Side-chain substitutions in a minibinder against an Impact N-terminal domain-containing protein

The target, from an Impact N-terminal domain-containing protein of Emiliania huxleyi: DAGSIEHGSELHDSGSTFQAHLCGIASADAALAALSAVHRDSRVRHAACVPWAYRVVEGGSGVVKRGCDDGGEAGAASRLAELLETAGAANVLVAVSRRVDGPMLGGRRFNHFLNCARELLEQCGY

The starting design, an 85-residue minibinder: SKEVKDNIELALILMDSLLKLIKESKNVSEEQRKKLYEMVKKQKKSAEKDEKLLEAKKGPESFFKKAFRKYLSFMIKVYEKVQKQ

Predicted structure:
């Protein structure tokens, strides 16, 4: 059971466009519906890279479930997962799409992934 | 690593959820339901084997990352078929 997708502001750098996308999810088994919705979304479906992470604290048990994937952007998954852990964000999946139209950005791309995700998490109350 | 362990666990959770969705779907024929159900069961067995390999610390981390990506892609495709209206 996944909530509707929230979309963050676009960040443009050297021809690349970064944008965060967020779904509330009540349990780990809702991650599939959330990922399907995110990947089919018109803002995401043509992106070159879509790293994502989720973190769920399941009701009743208090067990923490988590997961992440680089989505074609090596090193991004673990950073997004750490962001969720550090923020104590629960019952959420966040993805950041990157459309690449220009040169490689090096290490500053990770700042863009994280800043986009952090901003949207804060906007949505996480 | 913790990342690959968490991801294989997620894959197993999602495969169980997907098996239930296939059984309950009204959007696929009985022939397609049986085919999809068996495909997911096969993938689940593969993921269970990967989980055992990971627990035994056999194989490079890259192997498990690649396996997860393949499982995820597969599961999204099946999900979309059973949810198609």
């Amino acid at each position: 059971d996944a909530g509707s997708i929230e979309h963050g502001s676009e960040l443009h750098d050297s021809g690349s466009t970064f944008q965060a996308h967020l779904c509330g999810i009540a349990s780990a088994d809702a991650a599939l519906a959330a990922l399907s919705a995110v990947h089919r979304d018109s803002r995401v479906r043509h992106a070159a890279c879509v790293p994502w992470a989720y973190r769920v604290v399941e009701g009743g048990s208090g067990v923490v479930k988590r997961g992440c994937d680089d989505g074609g952007e090596a090193g991004a998954a673990s950073r997004l997962a750490e962001l969720l852990e550090t923020a104590g964000a629960a019952n959420v999946l966040v993805a950041v799409s990157r459309r690449v139209d220009g040169p490689m950005l090096g290490g500053r791309r990770f700042n863009h992934f994280l800043n986009c995700a952090r901003e949207l998490l804060e906007q949505c109350g996480y | 690593s913790k990342e690959v362990k968490d991801n294989i666990e997620l894959a197993l959770i999602l495969m169980d959820s997907l098996l239930k969705l296939i059984k309950e779907s009204k959007n696929v024929s009985e022939e397609q339901r049986k085919k999809l159900y068996e495909m997911v069961k096969k993938q689940k067995k593969s993921a269970e084997k990967d989980e055992k390999l990971l627990e035994a610390k056999k194989g490079p981390e890259s192997f498990f990352k690649k396996a997860f990506r393949k499982y995820l892609s597969f599961m999204i495709k099946v999900y979309e078929k059973v949810q198609k209206q």

The site spans a target helix (including Leu32, Leu35, Ser36 and Arg40), neighbouring strands (Trp52, Tyr54 and Lys65 to Asp69) and a loop. The binder meets it with helices 1 and 3. All structures and effects on binding described here come from computation, not experiment. Each round is compared with the working design, the best one up to that point.

Round 1. Q: What follows from F74T and V78T together, in binder helix 3? A: The design is predicted to bind more tightly. Neither position keeps steady contact with the target before or after, so the contacts do not explain the gain. Both trade a hydrophobic side chain for a small polar one, but their contributions cannot be separated. The pair enters the working design.

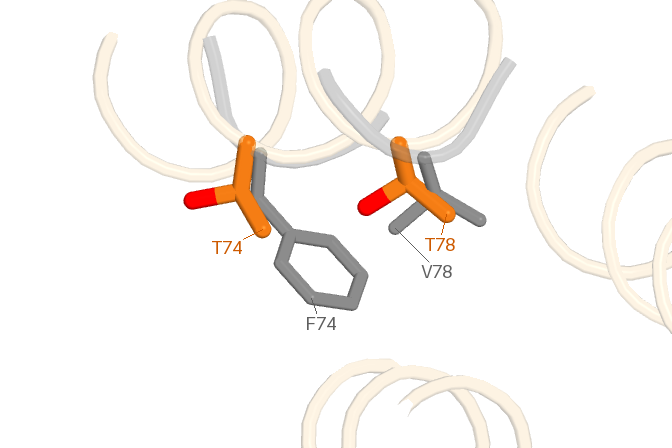
F74T and V78T, with no target residue near enough to draw; in close-ups, old side chains are gray, new ones orange and target residues blue. Dashes in these pictures mark polar contacts in a single prediction; some don't hold up in repeat predictions, and the text doesn't count them.

Round 2. Q: What does K2Q do, at the start of helix 1? A: Predicted binding is unchanged. Binder Lys2 sits near the target's Arg66, another positive charge, while the uncharged Gln2 makes no lasting contact. Removing the like charge brings no evident benefit, which suggests that the repulsion costs little. Lys2 stays.

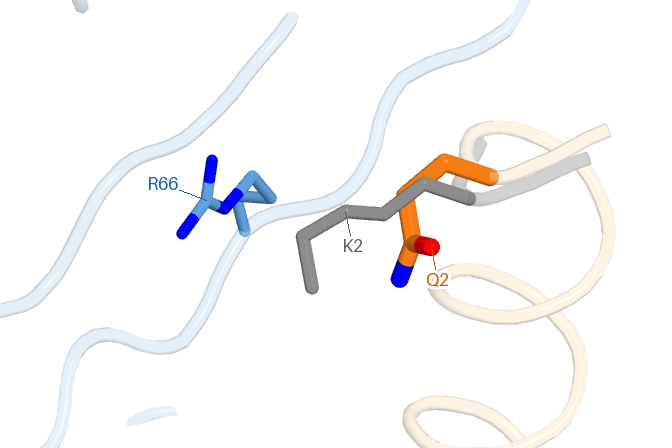
K2Q beside target Arg66.

Round 3. Q: How does L72I, in helix 3, fare? A: It is predicted to be beneficial. Binder Leu72 rests against the target's Leu35 and Trp52. Ile72 keeps only Trp52, but binder Ile76 now packs against target Leu35 and His39. Isoleucine is similarly hydrophobic but branches closer to the backbone, and that shape may let the helix settle more snugly on this patch. The substitution is carried forward.

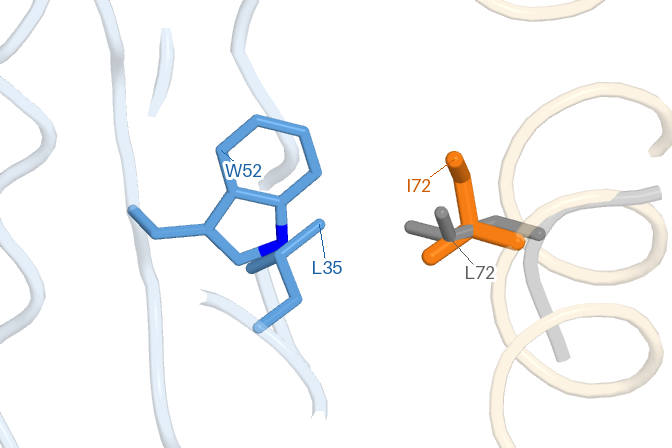
L72I with target Leu35 and Trp52.

Round 4. Q: What is the effect of F68Y, in helix 3? A: Predicted binding is much weaker. Binder Phe68 lies against the target's Trp52 and Asp69. Tyr68 still touches Asp69 and forms a hydrogen bond to the backbone of target Cys68, but it leaves Trp52, as does binder Ile72. The added hydroxyl seems to move the ring out of a favorable fit, at a cost the hydrogen bond does not repay. Phe68 is retained.

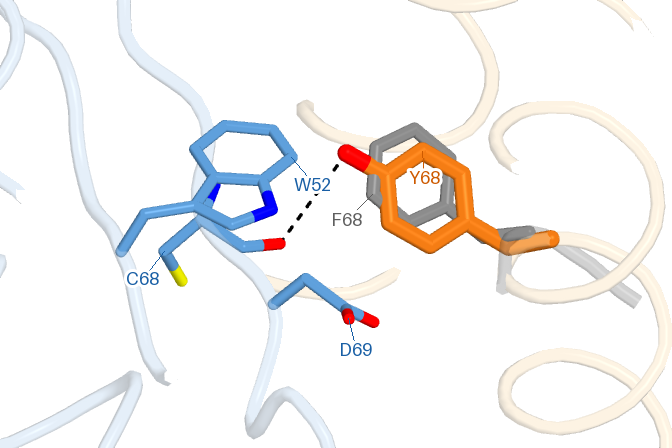
F68Y with target Trp52, Cys68 and Asp69.

Round 5. Q: What happens with Q85L, at the binder's C-terminus? A: Predicted binding is improved. Binder Gln85 has no steady partner, whereas Leu85 packs against the target's Arg40. Arginine carries its charge on a hydrocarbon stem that can support a nonpolar neighbour, which plausibly accounts for the gain even though binder Ile76 loses touch with target His39. Leu85 joins the working design.

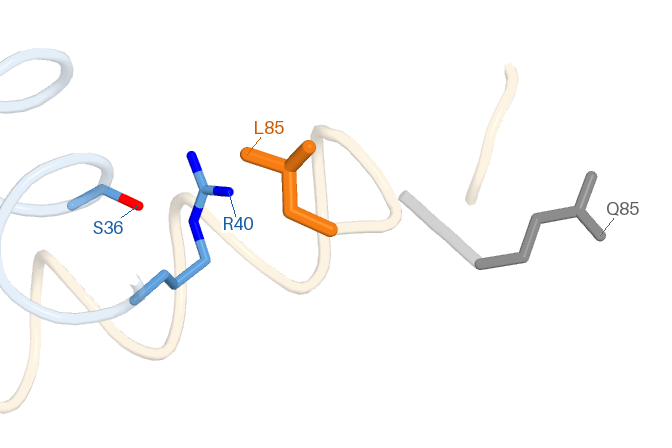
Q85L with target Ser36 and Arg40, the old binder laid onto the new pose.

Round 6. Q: How does K2R, in helix 1, compare? A: It is predicted to be neutral. Like the lysine, binder Arg2 puts a positive charge near the target's Arg66, and it also leans against that side chain. With lysine, glutamine and arginine performing alike, this position appears to matter little. The working design keeps Lys2.

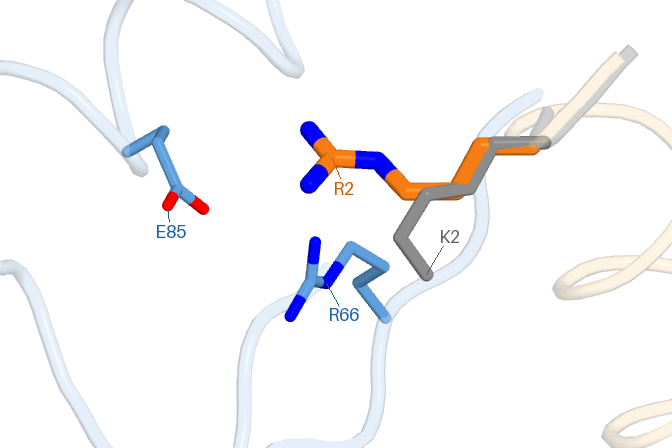
K2R with target Arg66 and Glu85.

Round 7. Q: What comes of L10T, in helix 1? A: The substitution is predicted to be harmless, though no improvement. In the working design, Leu10 packs against the target's Trp52 and Tyr54. Thr10 gives up Trp52 but stays against Tyr54, and it hydrogen-bonds to Tyr54 and to the backbone of target Arg66. These polar contacts may offset the lost hydrophobic surface. Leu10 remains.

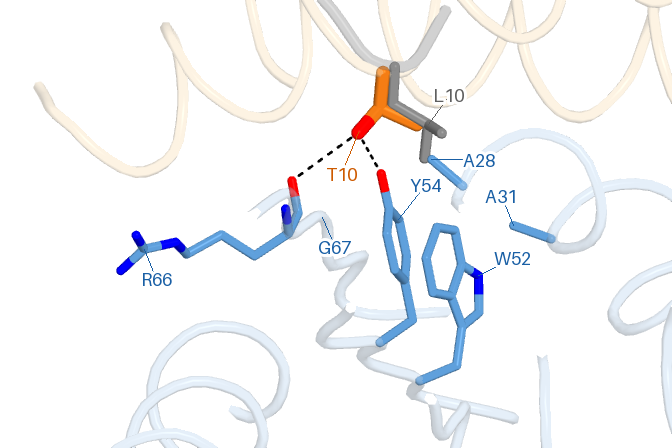
L10T among target residues including Trp52, Tyr54 and Arg66.

Round 8. Q: What does L85I do, at the end of the binder chain? A: Predicted binding stays about the same. Binder Ile85 rests on the target's Arg40 just as Leu85 does, suggesting that nonpolar bulk matters more here than exact branching. Leu85 is kept.

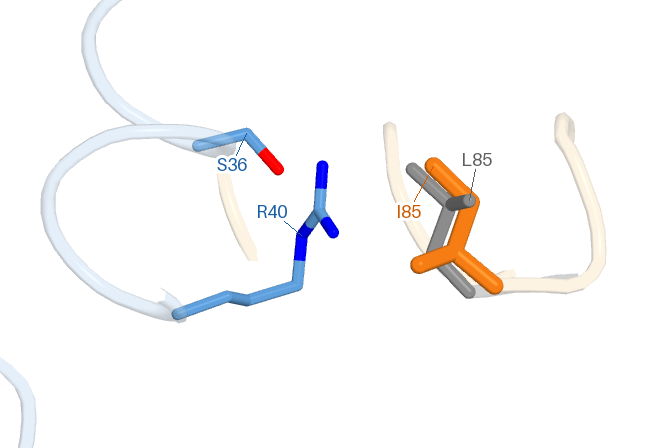
L85I with target Ser36 and Arg40.

Round 9. Q: How do E3A and I13V fare together in helix 1? A: The design is predicted to bind far more weakly. Binder Glu3 packs against the target's Cys68, and binder Ile13 against target Ala28, Asp29 and Lys65. The shorter Ala3 and Val13 only graze those partners, and binder Leu10 loses target Trp52. Looser packing along helix 1 is a likely cause, but neither substitution can be blamed individually. Both are dropped.

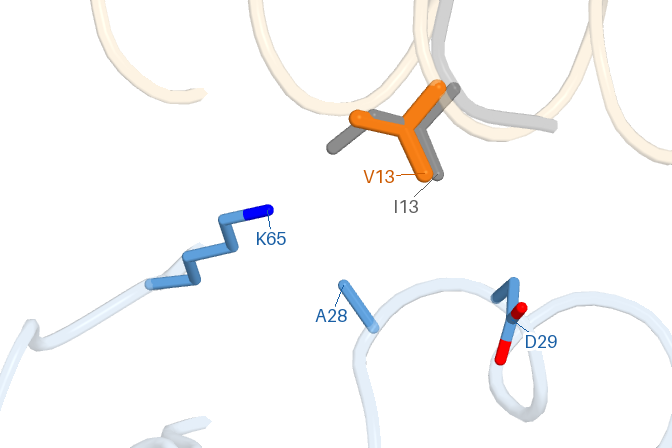
I13V with target Ala28, Asp29 and Lys65.

Round 10. Q: What results from F68W with E80V, both in helix 3? A: The pair is predicted to be strongly deleterious. Binder Trp68 keeps phenylalanine's contact with target Trp52 and hydrogen-bonds to target Asp69 and the Cys68 backbone. Binder Glu80 packs and forms a salt bridge with target Arg40 and hydrogen-bonds to Ser36, while Val80 scarcely reaches either. Elsewhere, binder Ile72 gains target Leu35, but binder Leu10, Leu18 and Ile76 lose target Trp52, Leu32 and Leu35, respectively. The bulkier ring, the missing carboxylate or both could be responsible. Neither is adopted.

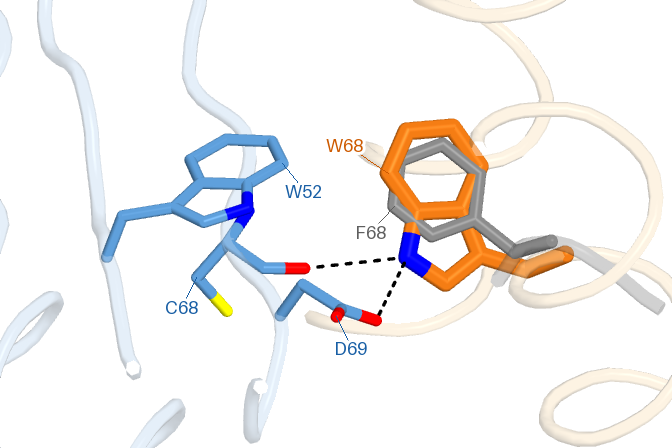
F68W with target Trp52, Cys68 and Asp69.

Round 11. Q: What is the effect of K35E in helix 2 with E80D in helix 3? A: Predicted binding is essentially unchanged. Binder position 35 has no steady target contact with either charge. Binder Asp80 no longer packs against target Arg40 as Glu80 does, but it preserves the salt bridge and the hydrogen bond to target Ser36, while binder Ile76 regains target His39. A shorter acid seems able to do the polar work here. The working design stays as it is.

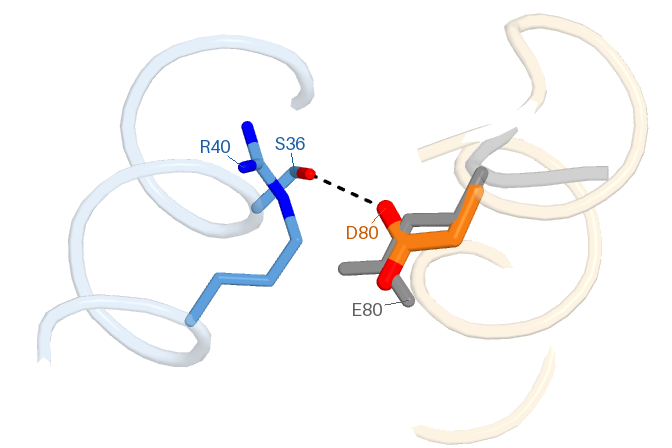
E80D with target Ser36 and Arg40.

Round 12. Q: What follows from L36S in helix 2 with K57G in a binder loop? A: Together they are predicted to be neutral. Neither position engages the target steadily, before or after, which fits the result. Binder Glu80 picks up packing against target Ser36, without evident benefit. The pair is not carried forward.

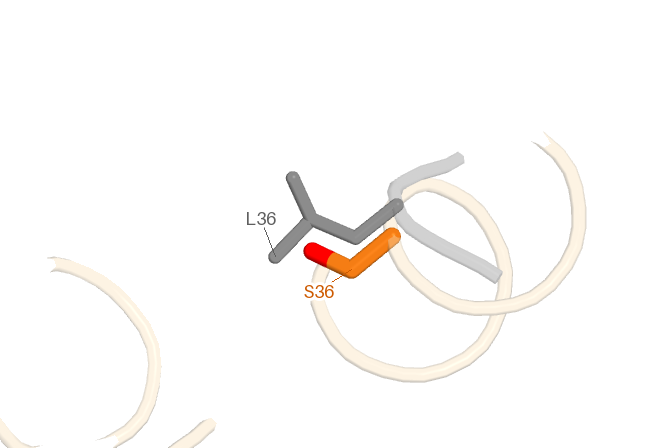
L36S, with no target residue near enough to draw.

Round 13. Q: How does L14Y, in helix 1, turn out? A: It is predicted to be very harmful. Binder Leu14 sits against the target's Asp29 and Leu32. Tyr14 instead reaches target Ala31, Leu32 and Leu35 and hydrogen-bonds to the Leu32 backbone. Its neighbours lose ground, as binder Ile13 parts from target Ala28 and Asp29, and binder Leu10 from target Trp52. The large ring probably makes room for itself by displacing helix 1. Leu14 stays.

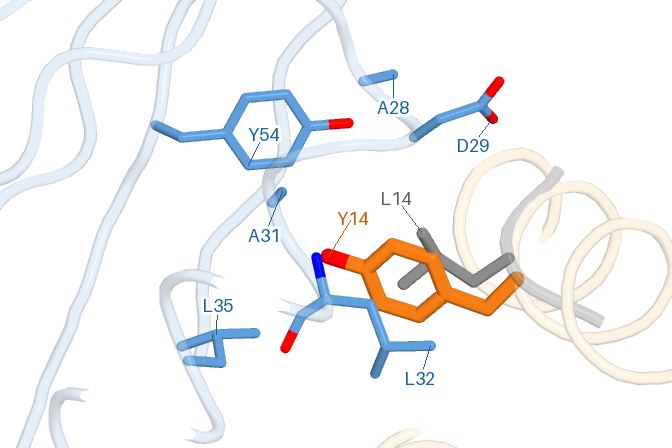
L14Y among target residues including Asp29, Ala31, Leu32 and Leu35.

Round 14. Q: What does F68L do, in helix 3? A: Predicted binding is sharply reduced. Binder Phe68 packs against the target's Trp52 and Asp69, but Leu68 holds no steady contact, and new packing of binder Asn7 against target Gly67 does not make up for it. Hydrophobicity alone is apparently insufficient. Taken with the tyrosine result, this suggests a site suited to phenylalanine's flat, wholly nonpolar ring, and Phe68 is kept.

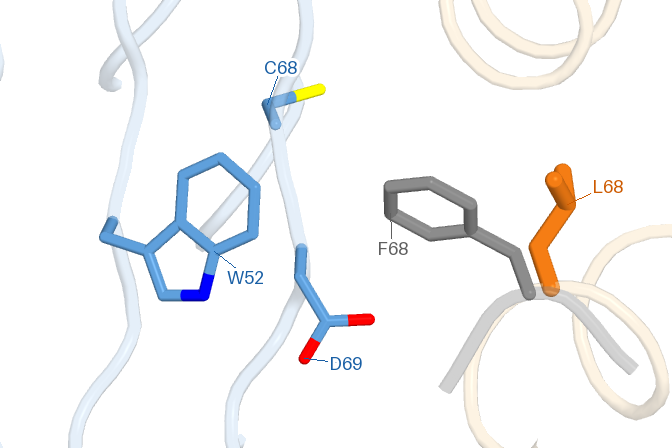
F68L with target Trp52, Cys68 and Asp69.

Round 15. Q: What happens with Y79R, in helix 3? A: The design is predicted to bind more weakly. Binder Tyr79 covers the target's Leu32, Ala33 and Ser36, whereas Arg79 reaches only Leu32 and Ala33. Binder Glu80 also loses its hydrogen bond to target Ser36, although binder Ile76 gains target His39. A flexible, charged chain probably covers this largely nonpolar helix face less well than a ring. Tyr79 remains.

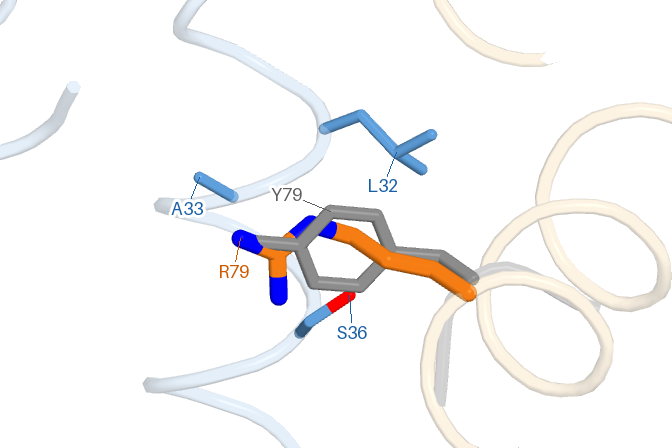
Y79R with target Leu32, Ala33 and Ser36.

Round 16. Q: How does L10N, in helix 1, fare? A: Predicted binding is weaker. Binder Asn10 hydrogen-bonds to the backbone of target Arg66 but abandons leucine's packing against target Trp52 and Tyr54. Binder Ile13 slips from target Ala28 and Asp29, and binder Leu14 from Asp29, while binder Glu80 adds packing against target Ser36. Threonine makes the same backbone bond yet stays against Tyr54, so holding Tyr54 may be what separates the tolerated residues from asparagine. Leu10 is retained.

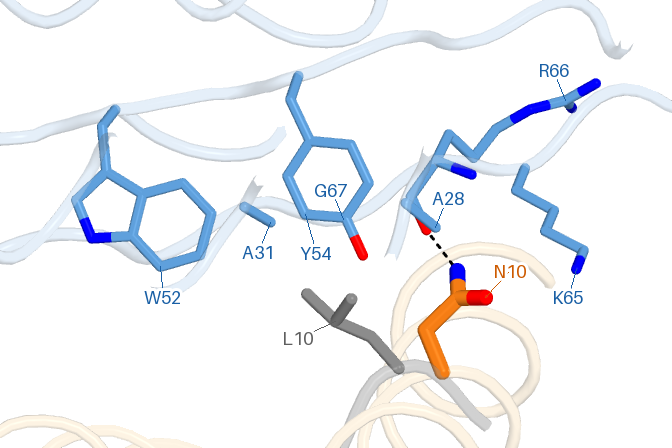
L10N among target residues including Trp52, Tyr54 and Arg66.

The best design overall carries L72I, F74T, V78T and Q85L. It is predicted to bind much more tightly than the starting design, with a confidently modelled interface.

Final design: SKEVKDNIELALILMDSLLKLIKESKNVSEEQRKKLYEMVKKQKKSAEKDEKLLEAKKGPESFFKKAFRKYISTMIKTYEKVQKL

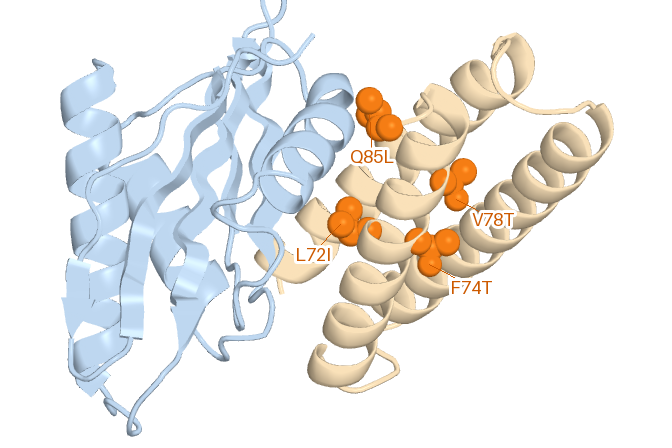
The final complex, with the target pale blue, the binder pale orange and the side chains that differ from the start as orange spheres.

What does this target want from a binder? On helix 3, the predictions favor Phe68 and Ile72 against target Trp52, and tyrosine over arginine at 79 against target Leu32, Ala33 and Ser36. An acid at 80 pairs with target Arg40 and Ser36, and leucine or isoleucine at 85 rests on Arg40. Threonines at 74 and 78 are favored as a pair, for reasons the contacts do not reveal. Binder Arg69 forms a salt bridge with target Asp69, and binder Met75 and Ile76 line the target helix, though these positions are untested.

On helix 1, the predictions favor leucine or threonine at 10 to hold target Tyr54, Leu14 against target Leu32, and keeping the reach of Glu3 and Ile13, which are tested only together. Binder position 2 tolerates the changes tried.

The predictions argue against tyrosine or leucine at binder position 68, tyrosine at 14, asparagine at 10, and the combination of Trp68 with Val80. Across these rounds, a new hydrogen bond at best offsets lost packing, so the modelled preference is for side chains that fit closely without dislodging their neighbours.